Mutating a minibinder against a Streptomyces family I36 peptidase inhibitor

The target was a Streptomyces protein of peptidase inhibitor family I36, or possibly one domain of it: MRFRRTVGAAGAALAVAATTLTLAPSASAAKADCPRGYVCVWDTPSFEGEPTRMSQGDIETNLTSNTGIRIYNNGVHHQNADHIWYRVTKGDGEVVEGCPHYPPDTPNYRTVSGPVTFEWARWGGEC

The starting design was a 69-residue minibinder: QEYLDAEDLREFFRRTGHEELLREFEAARARVPVNPYQFLAANRDKMSPDFMRAVRQFMREKRRERAQQ

Folding the sequences together gives this model.
């Protein structure tokens, strides 16, 4: 969206040092960028920017991050396929697994901080 | 990313004669808007390897069709 300057009629030009810092991608919209019915993964330990991976189905592509990842289940209830089962491998080789619930129940997202490799996320039943 | 909508999955089940899965899918969607991929995941045990290959081929065909629209 483009903004036009409005110039006042009084003949005084105010040099507004509006540093238009390019609006960074809105971090506040990041979780909302995961559509309903999707699993989404960020390559940060927080909801920042658009998801790095998102799918209505499973995610089978690896994702490496130096800071962490966040996995969000924005799915709907469906017996045996409404939890996201995932695997993450940490820099030291430790494997972290879990199964976040579909909303509005919690936890519906999981965070693994530090250097990690996200391995996969798959729809499954209760853990 | 994959794209398969509910009508695509209905068409696939009809075309391949999987009428019980079709009825189950319709029943599930009447309760909540379950996406086709969640439904397929819930029913993995009812699908032979050959059937799963046919599903994957169907998905590829639909993705190609939509890329041309």

The site combined target strand residues G37, S55 and W123 with loops at Q56–G57 and G75–A81. The binder met it with its N-terminus, its third helix and the loop leading into that helix, often hydrogen bonding to target backbone. All structures and binding effects here were computed, not measured. Each variant was built on the best design so far, called the template, and mutations always refer to the binder.

E2D was predicted to bind worse. The N-terminal loop residue E2 had hydrogen bonded to target S55. Aspartate keeps the charge but is one methylene shorter, so reach may have mattered in this template, though the variant could not be placed reliably.

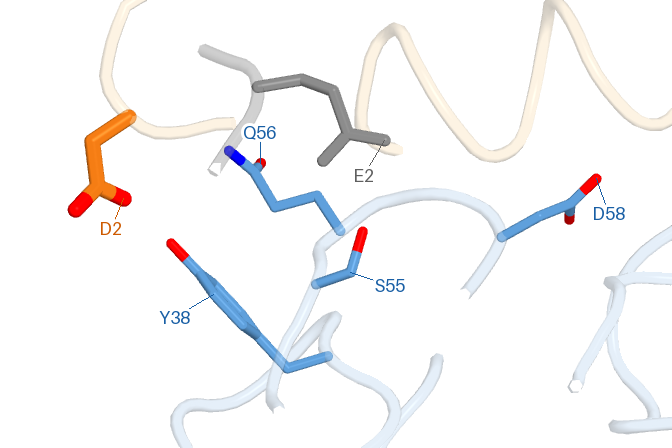
E2D overlaid on the template pose, with the old side chain gray, the new one orange, and target Y38, S55, Q56 and D58 blue. Throughout, dashed lines are the polar contacts of just the one model drawn; only those that persist from model to model count as bonds in the text.

R44L also lowered predicted binding. From helix 3, R44 had formed a salt bridge with target D58 and a hydrogen bond to the target W123 backbone. A leucine side chain can make neither, which may explain why no dependable pose emerged.

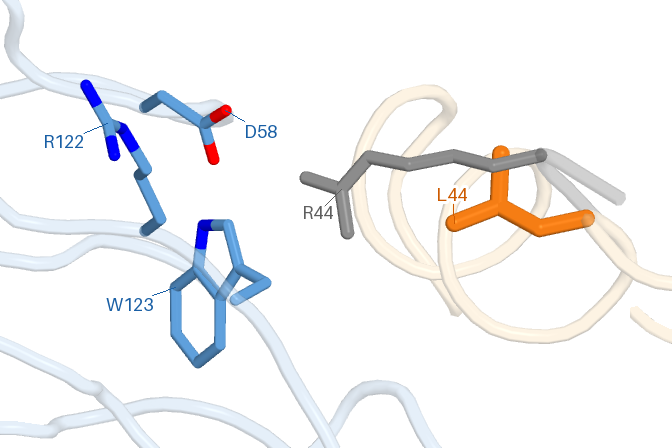
R44L beside target D58, R122 and W123.

For Q1F/V32H/Y37Q/R44I, the prediction was worse binding. Q1 had rested against target M54, V32 had grazed target V76 and H77, and Y37 had covered target Q56 and G57. The tyrosine ring and the polar group of R44 went together, and with the placement uncertain, neither could be singled out.

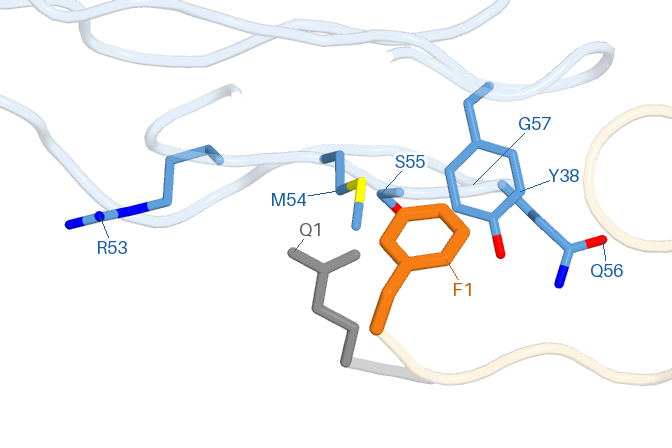
Q1F overlaid on the template pose near target M54, S55 and Q56.

Y37A/Q38M/A42G/R44E was likewise predicted to bind worse, with no clear binding mode. Q38 had lain against target W123 while hydrogen bonding to the backbone of target V76 and A81, an amide's job that methionine cannot do. The variant also removed the Y37 ring and the A42 methyl near target N80, and put an acid where arginine had paired with target D58.

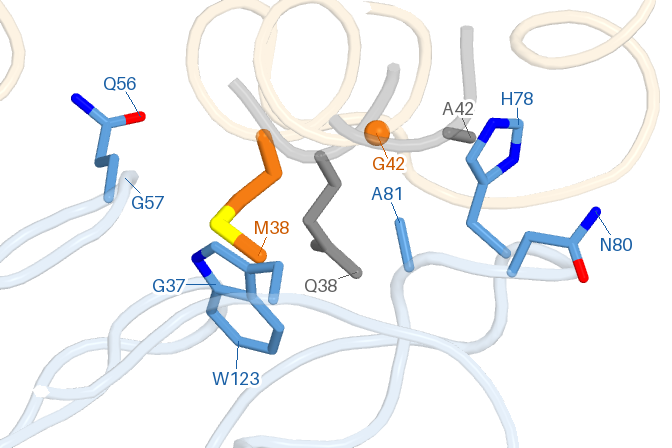
Q38M and A42G overlaid on the template pose near target H78, N80, A81 and W123.

E2D/N35T/A42G was predicted to bind better and became the template. Loop residue N35 had hydrogen bonded to the backbone of target G37 and Q56, whereas T35 packed against that glycine. G42 only skimmed target H78–A81, and V34 gained contact with target V76. D2 had no steady partner, and Q1 left target M54. Since E2D alone had been unfavorable, the benefit probably involved T35, G42 or the combination.

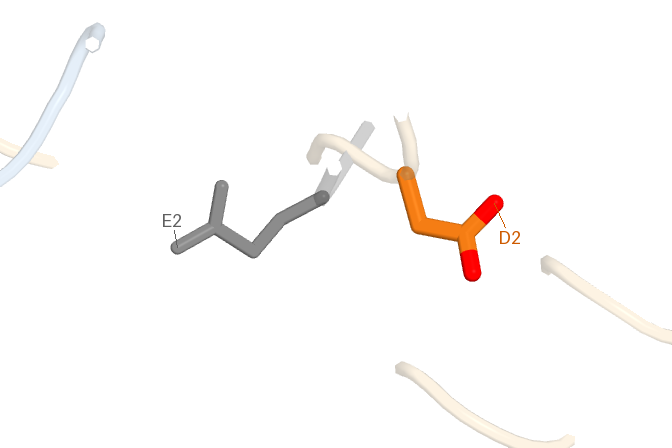
E2D with the old binder overlaid on the new pose and no target residue close enough to draw.

Y3Q/Q38V/N43H/R44F gave worse predicted binding than this new template, and its position was unresolved. Y3 and N43 had only brushed target Q56 and H78, respectively, so the likelier cost was losing the hydrogen bonds from Q38 and R44 to target backbone.

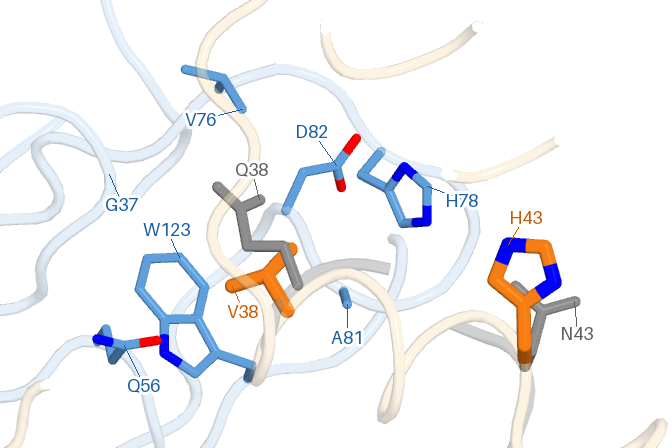
Q38V and N43H near target V76, H78, A81 and W123.

Q38R alone was predicted to bind far worse. Glutamine's compact amide can both donate and accept hydrogen bonds, which suits the backbone of target V76 and A81. Arginine is longer, charged and only a donor. It probably could not fit that arrangement, although there was no trustworthy pose to confirm this.

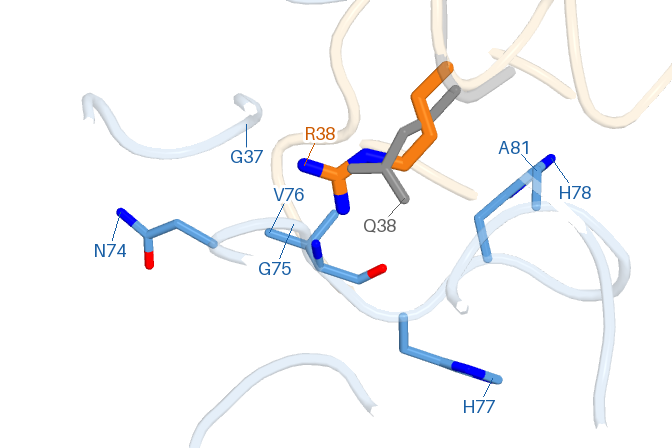
Q38R overlaid on the template pose near target G75, V76, H77 and A81.

With A28T/V34A/A41M/R44I, predicted binding was again far worse and the docking uncertain. Alanine trimmed V34, which had sat against target V76 and H78, and isoleucine removed the group linking R44 to target W123. A28 and A41, both in light contact with the target, grew larger and may have crowded it.

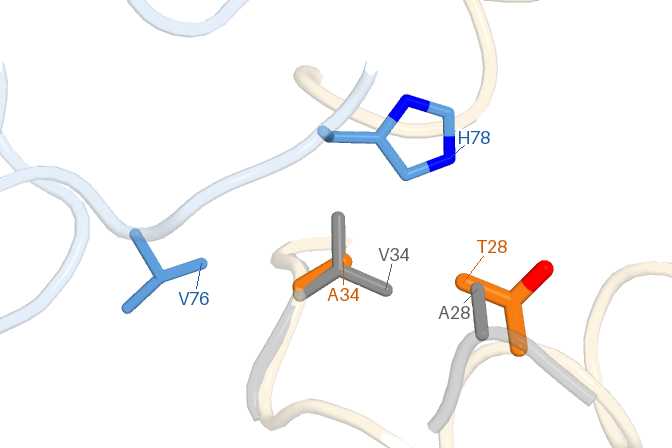
V34A and A28T beside target V76 and H78.

Y3Q/V34L/Q38T/F39H was predicted to bind much worse and had no reliable pose. Threonine is probably too short to span the target backbone groups that Q38 linked. The variant also altered V34 and F39, which had both provided hydrophobic packing for target H78.

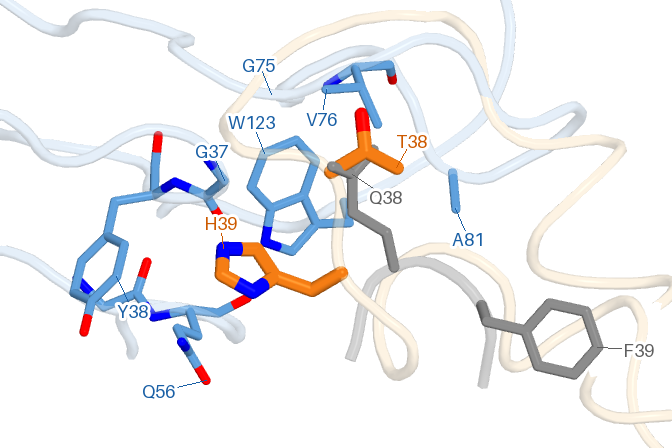
Q38T and F39H overlaid on the template pose near target V76, A81 and W123.

Predicted binding also fell sharply for Y3A/P33I/F39K/R44Q. P33 had leaned on target V76, and F39 on target H78. A flexible, charged lysine is a poor substitute for a phenyl ring against histidine, but without a credible complex that remained one possible cause among several.

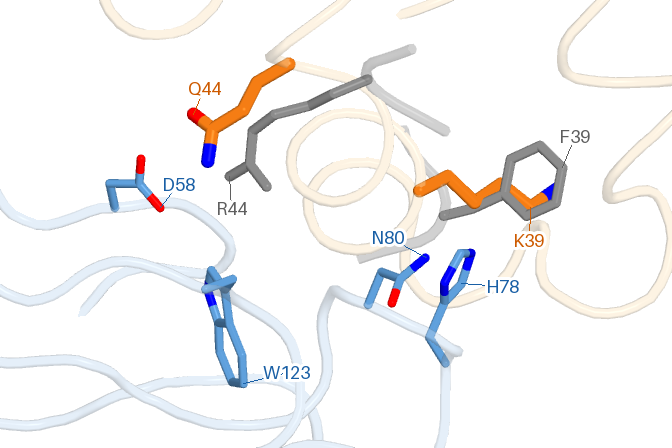
R44Q and F39K near target D58, H78, N80 and W123.

A28F/P33K/Y37D/F39L was predicted to bind far worse, with no settled orientation. Helix 3 lost the rings that had covered target Q56, G57 and H78, which plausibly cost packing surface. Added bulk at binder position 28 or charge at 33 could also have contributed.

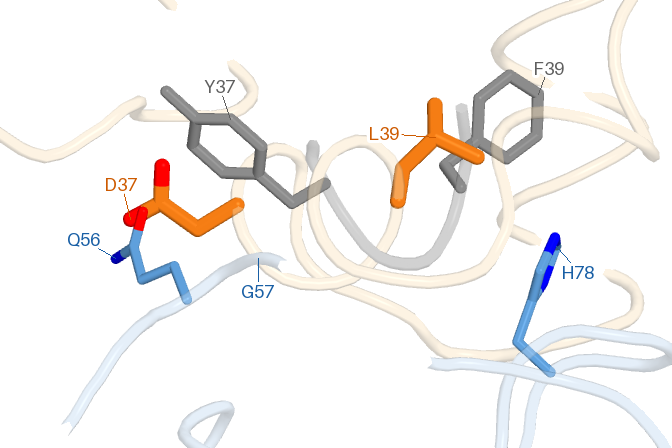
Y37D and F39L overlaid on the template pose beside target Q56, G57 and H78.

V32N/N43T/F51Q/M52R was predicted to bind better, and all four mutations were carried forward. N32 kept valine's packing against target V76, T43 gave up a faint contact with target H78, and T35 now reached target Q56 too. Positions 51 and 52, in binder helix 4, had no steady target contact before or after. These small shifts did not clearly explain the gain.

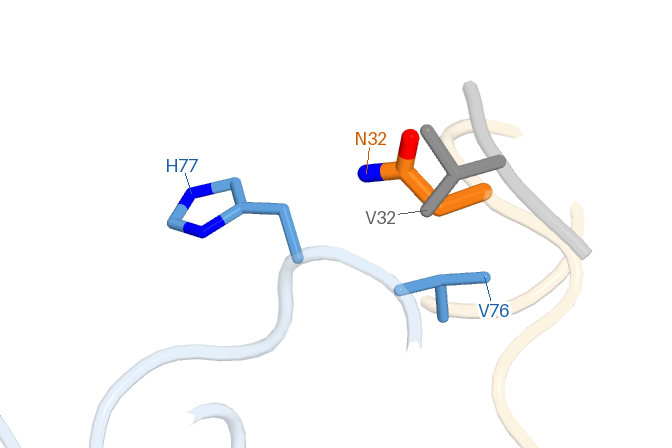
V32N beside target V76 and H77.

D2S/V34W/Y37S/F39H came out far worse in predicted binding and could not be positioned with confidence. By now D2 shared a backbone-to-backbone hydrogen bond with target Q56, which serine could in principle keep. More suspect were the lost Y37 ring and the changes around target H78, including a bulky tryptophan in place of V34.

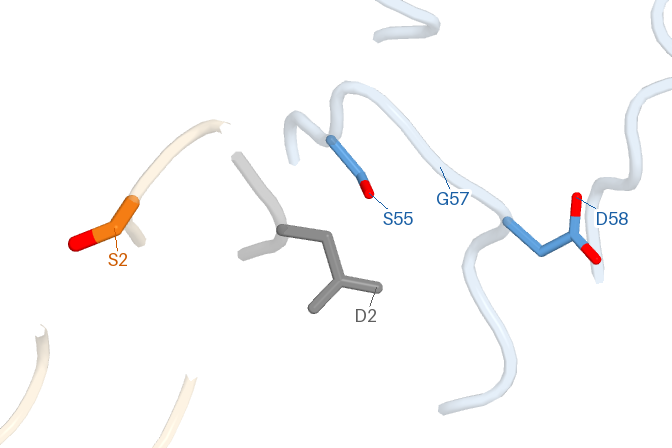
D2S overlaid on the template pose near target S55, G57 and D58.

V34L/T35N/P36E/Y37F was also predicted to bind far worse. This stretch had contacted target H78, G37, Q56 and G57. Replacing two beta-branched residues and the proline at the start of helix 3 may have loosened its shape, and Y37 lost its hydroxyl as well. No firm pose was available to distinguish these effects.

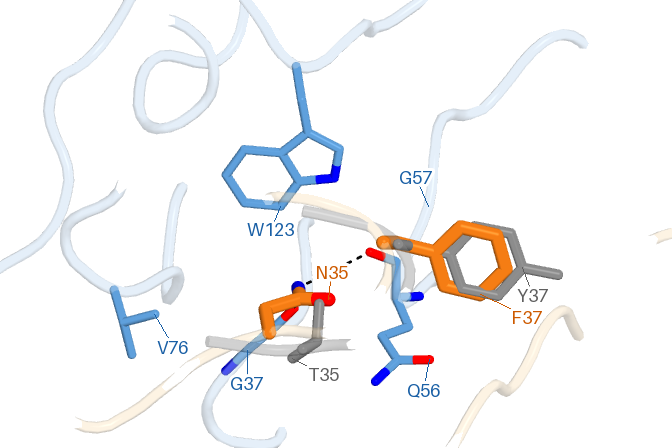
T35N and Y37F near target G37, Q56 and G57.

The single mutation G42I made predicted binding much worse. Glycine had allowed helix 3 to lie just alongside target H78–A81. The variant's placement was unclear, but a large branched side chain probably lacked room there.

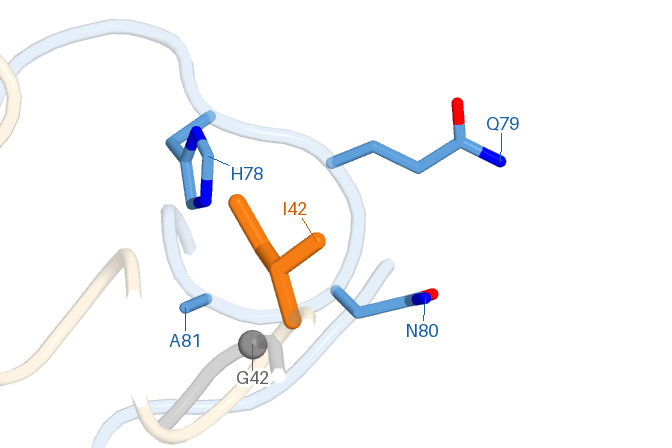
G42I overlaid on the template pose beside target H78, Q79, N80 and A81.

Y3S was predicted to bind about equally well and was not kept. Y3 had lightly touched target Y38 and Q56, while serine packed against that same glutamine, suggesting that this N-terminal ring contributed little.

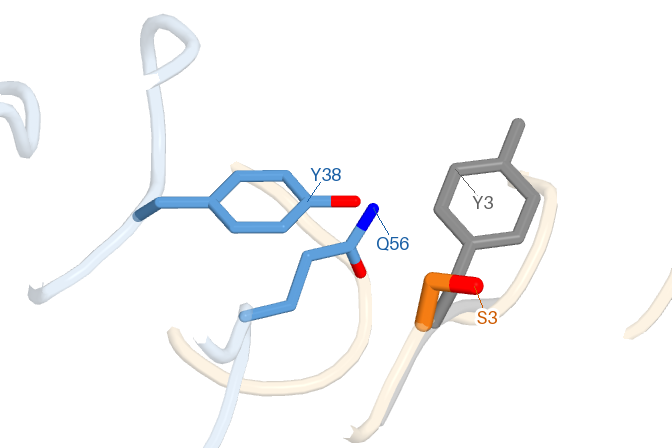
Y3S beside target Y38 and Q56.

P33G was predicted to bind far better and joined the template. Proline had packed against target V76, whereas glycine made no steady target contact. However, the backbone of neighboring N32 gained a hydrogen bond to target R36. Glycine permits backbone angles that proline forbids, so it probably let the loop settle into a more useful shape.

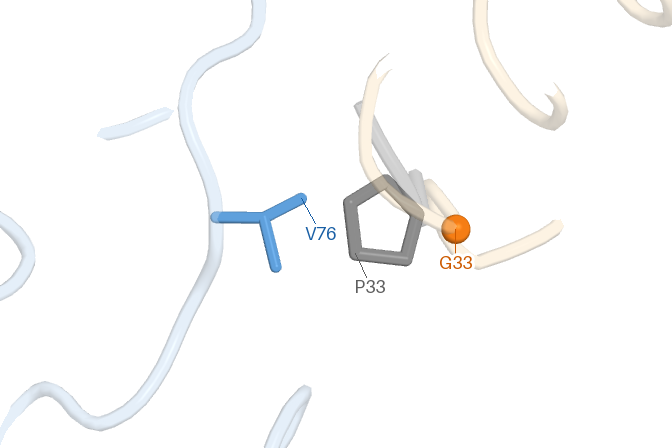
P33G beside target V76.

D5K/E19L/P36A/D45S was predicted to bind worse. Only P36 had touched the target, faintly at Q56, and none of the replacements made steady contact. Q1 gained packing with target M54, while D2 added a backbone hydrogen bond and Y3 packing with target Q56. The contacts therefore did not explain the decline, which might have reflected altered charge or helix stability.

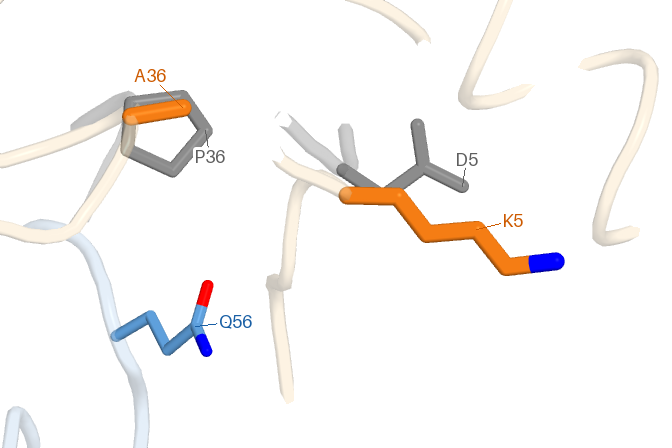
P36A and D5K, shown with target Q56.

For N32P/G33P/V34I/G42V, the prediction was far worse binding, with no convincing pose. N32 had bonded to target R36 through its backbone and to the target H77 backbone through its side chain. Two prolines would stiffen that loop and remove the asparagine amide, while valine added bulk where isoleucine had already fared poorly.

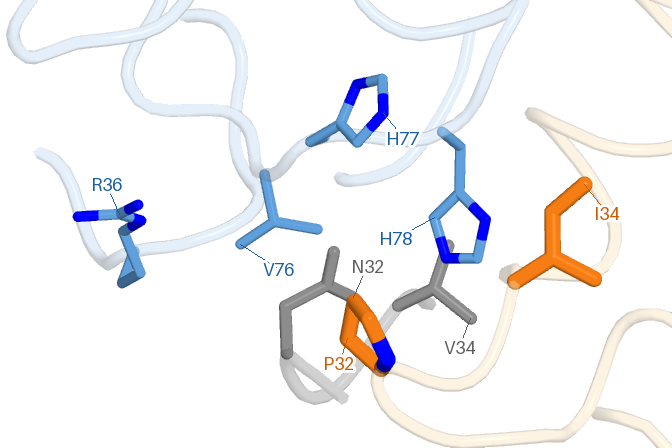
N32P and V34I near target R36, V76, H77 and H78.

The best design overall carried E2D/V32N/P33G/N35T/A42G/N43T/F51Q/M52R. It had a confidently modelled interface and was predicted to bind far better than the start.

Its sequence was: QDYLDAEDLREFFRRTGHEELLREFEAARARNGVTPYQFLAGTRDKMSPDQRRAVRQFMREKRRERAQQ

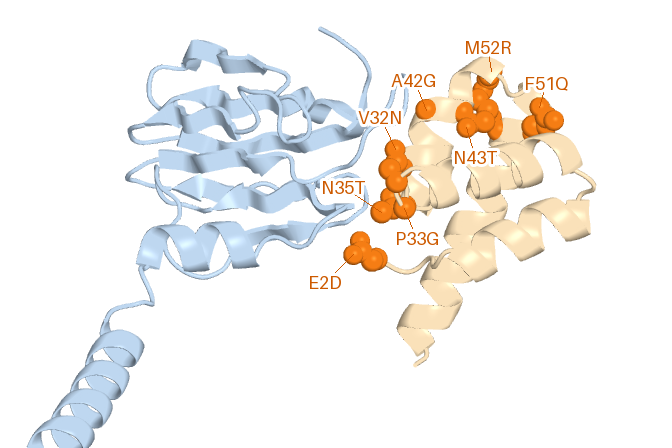
The final complex, with the target pale blue, the binder pale orange and side chains that differ from the start as orange spheres.

The predictions favored a binder that paired neutral amides with target backbone and packed closely around them. The clearest case was Q38, which bonded to target V76 and A81 and rested on target W123. Every variant replacing it fared worse. N32 engaged target R36, V76 and H77, hydrophobic V34 and aromatic F39 met target H78, and compact T35 and aromatic Y37 covered target G37, Q56 and G57, although these positions were only changed in combinations. D2 ended up hydrogen bonding to target Y38, S55 and Q56, but its value appeared to depend on context.

The predictions also favored glycine at binder position 33, apparently for loop freedom, and a very small residue at 42. They argued against arginine at 38, proline at 33, branched bulk at 42 and combinations that stripped the rings from 37 or 39. Keeping R44 was the safer choice too, since replacing it weakened predicted binding in the starting design, even though it was not among the final design's main contacts.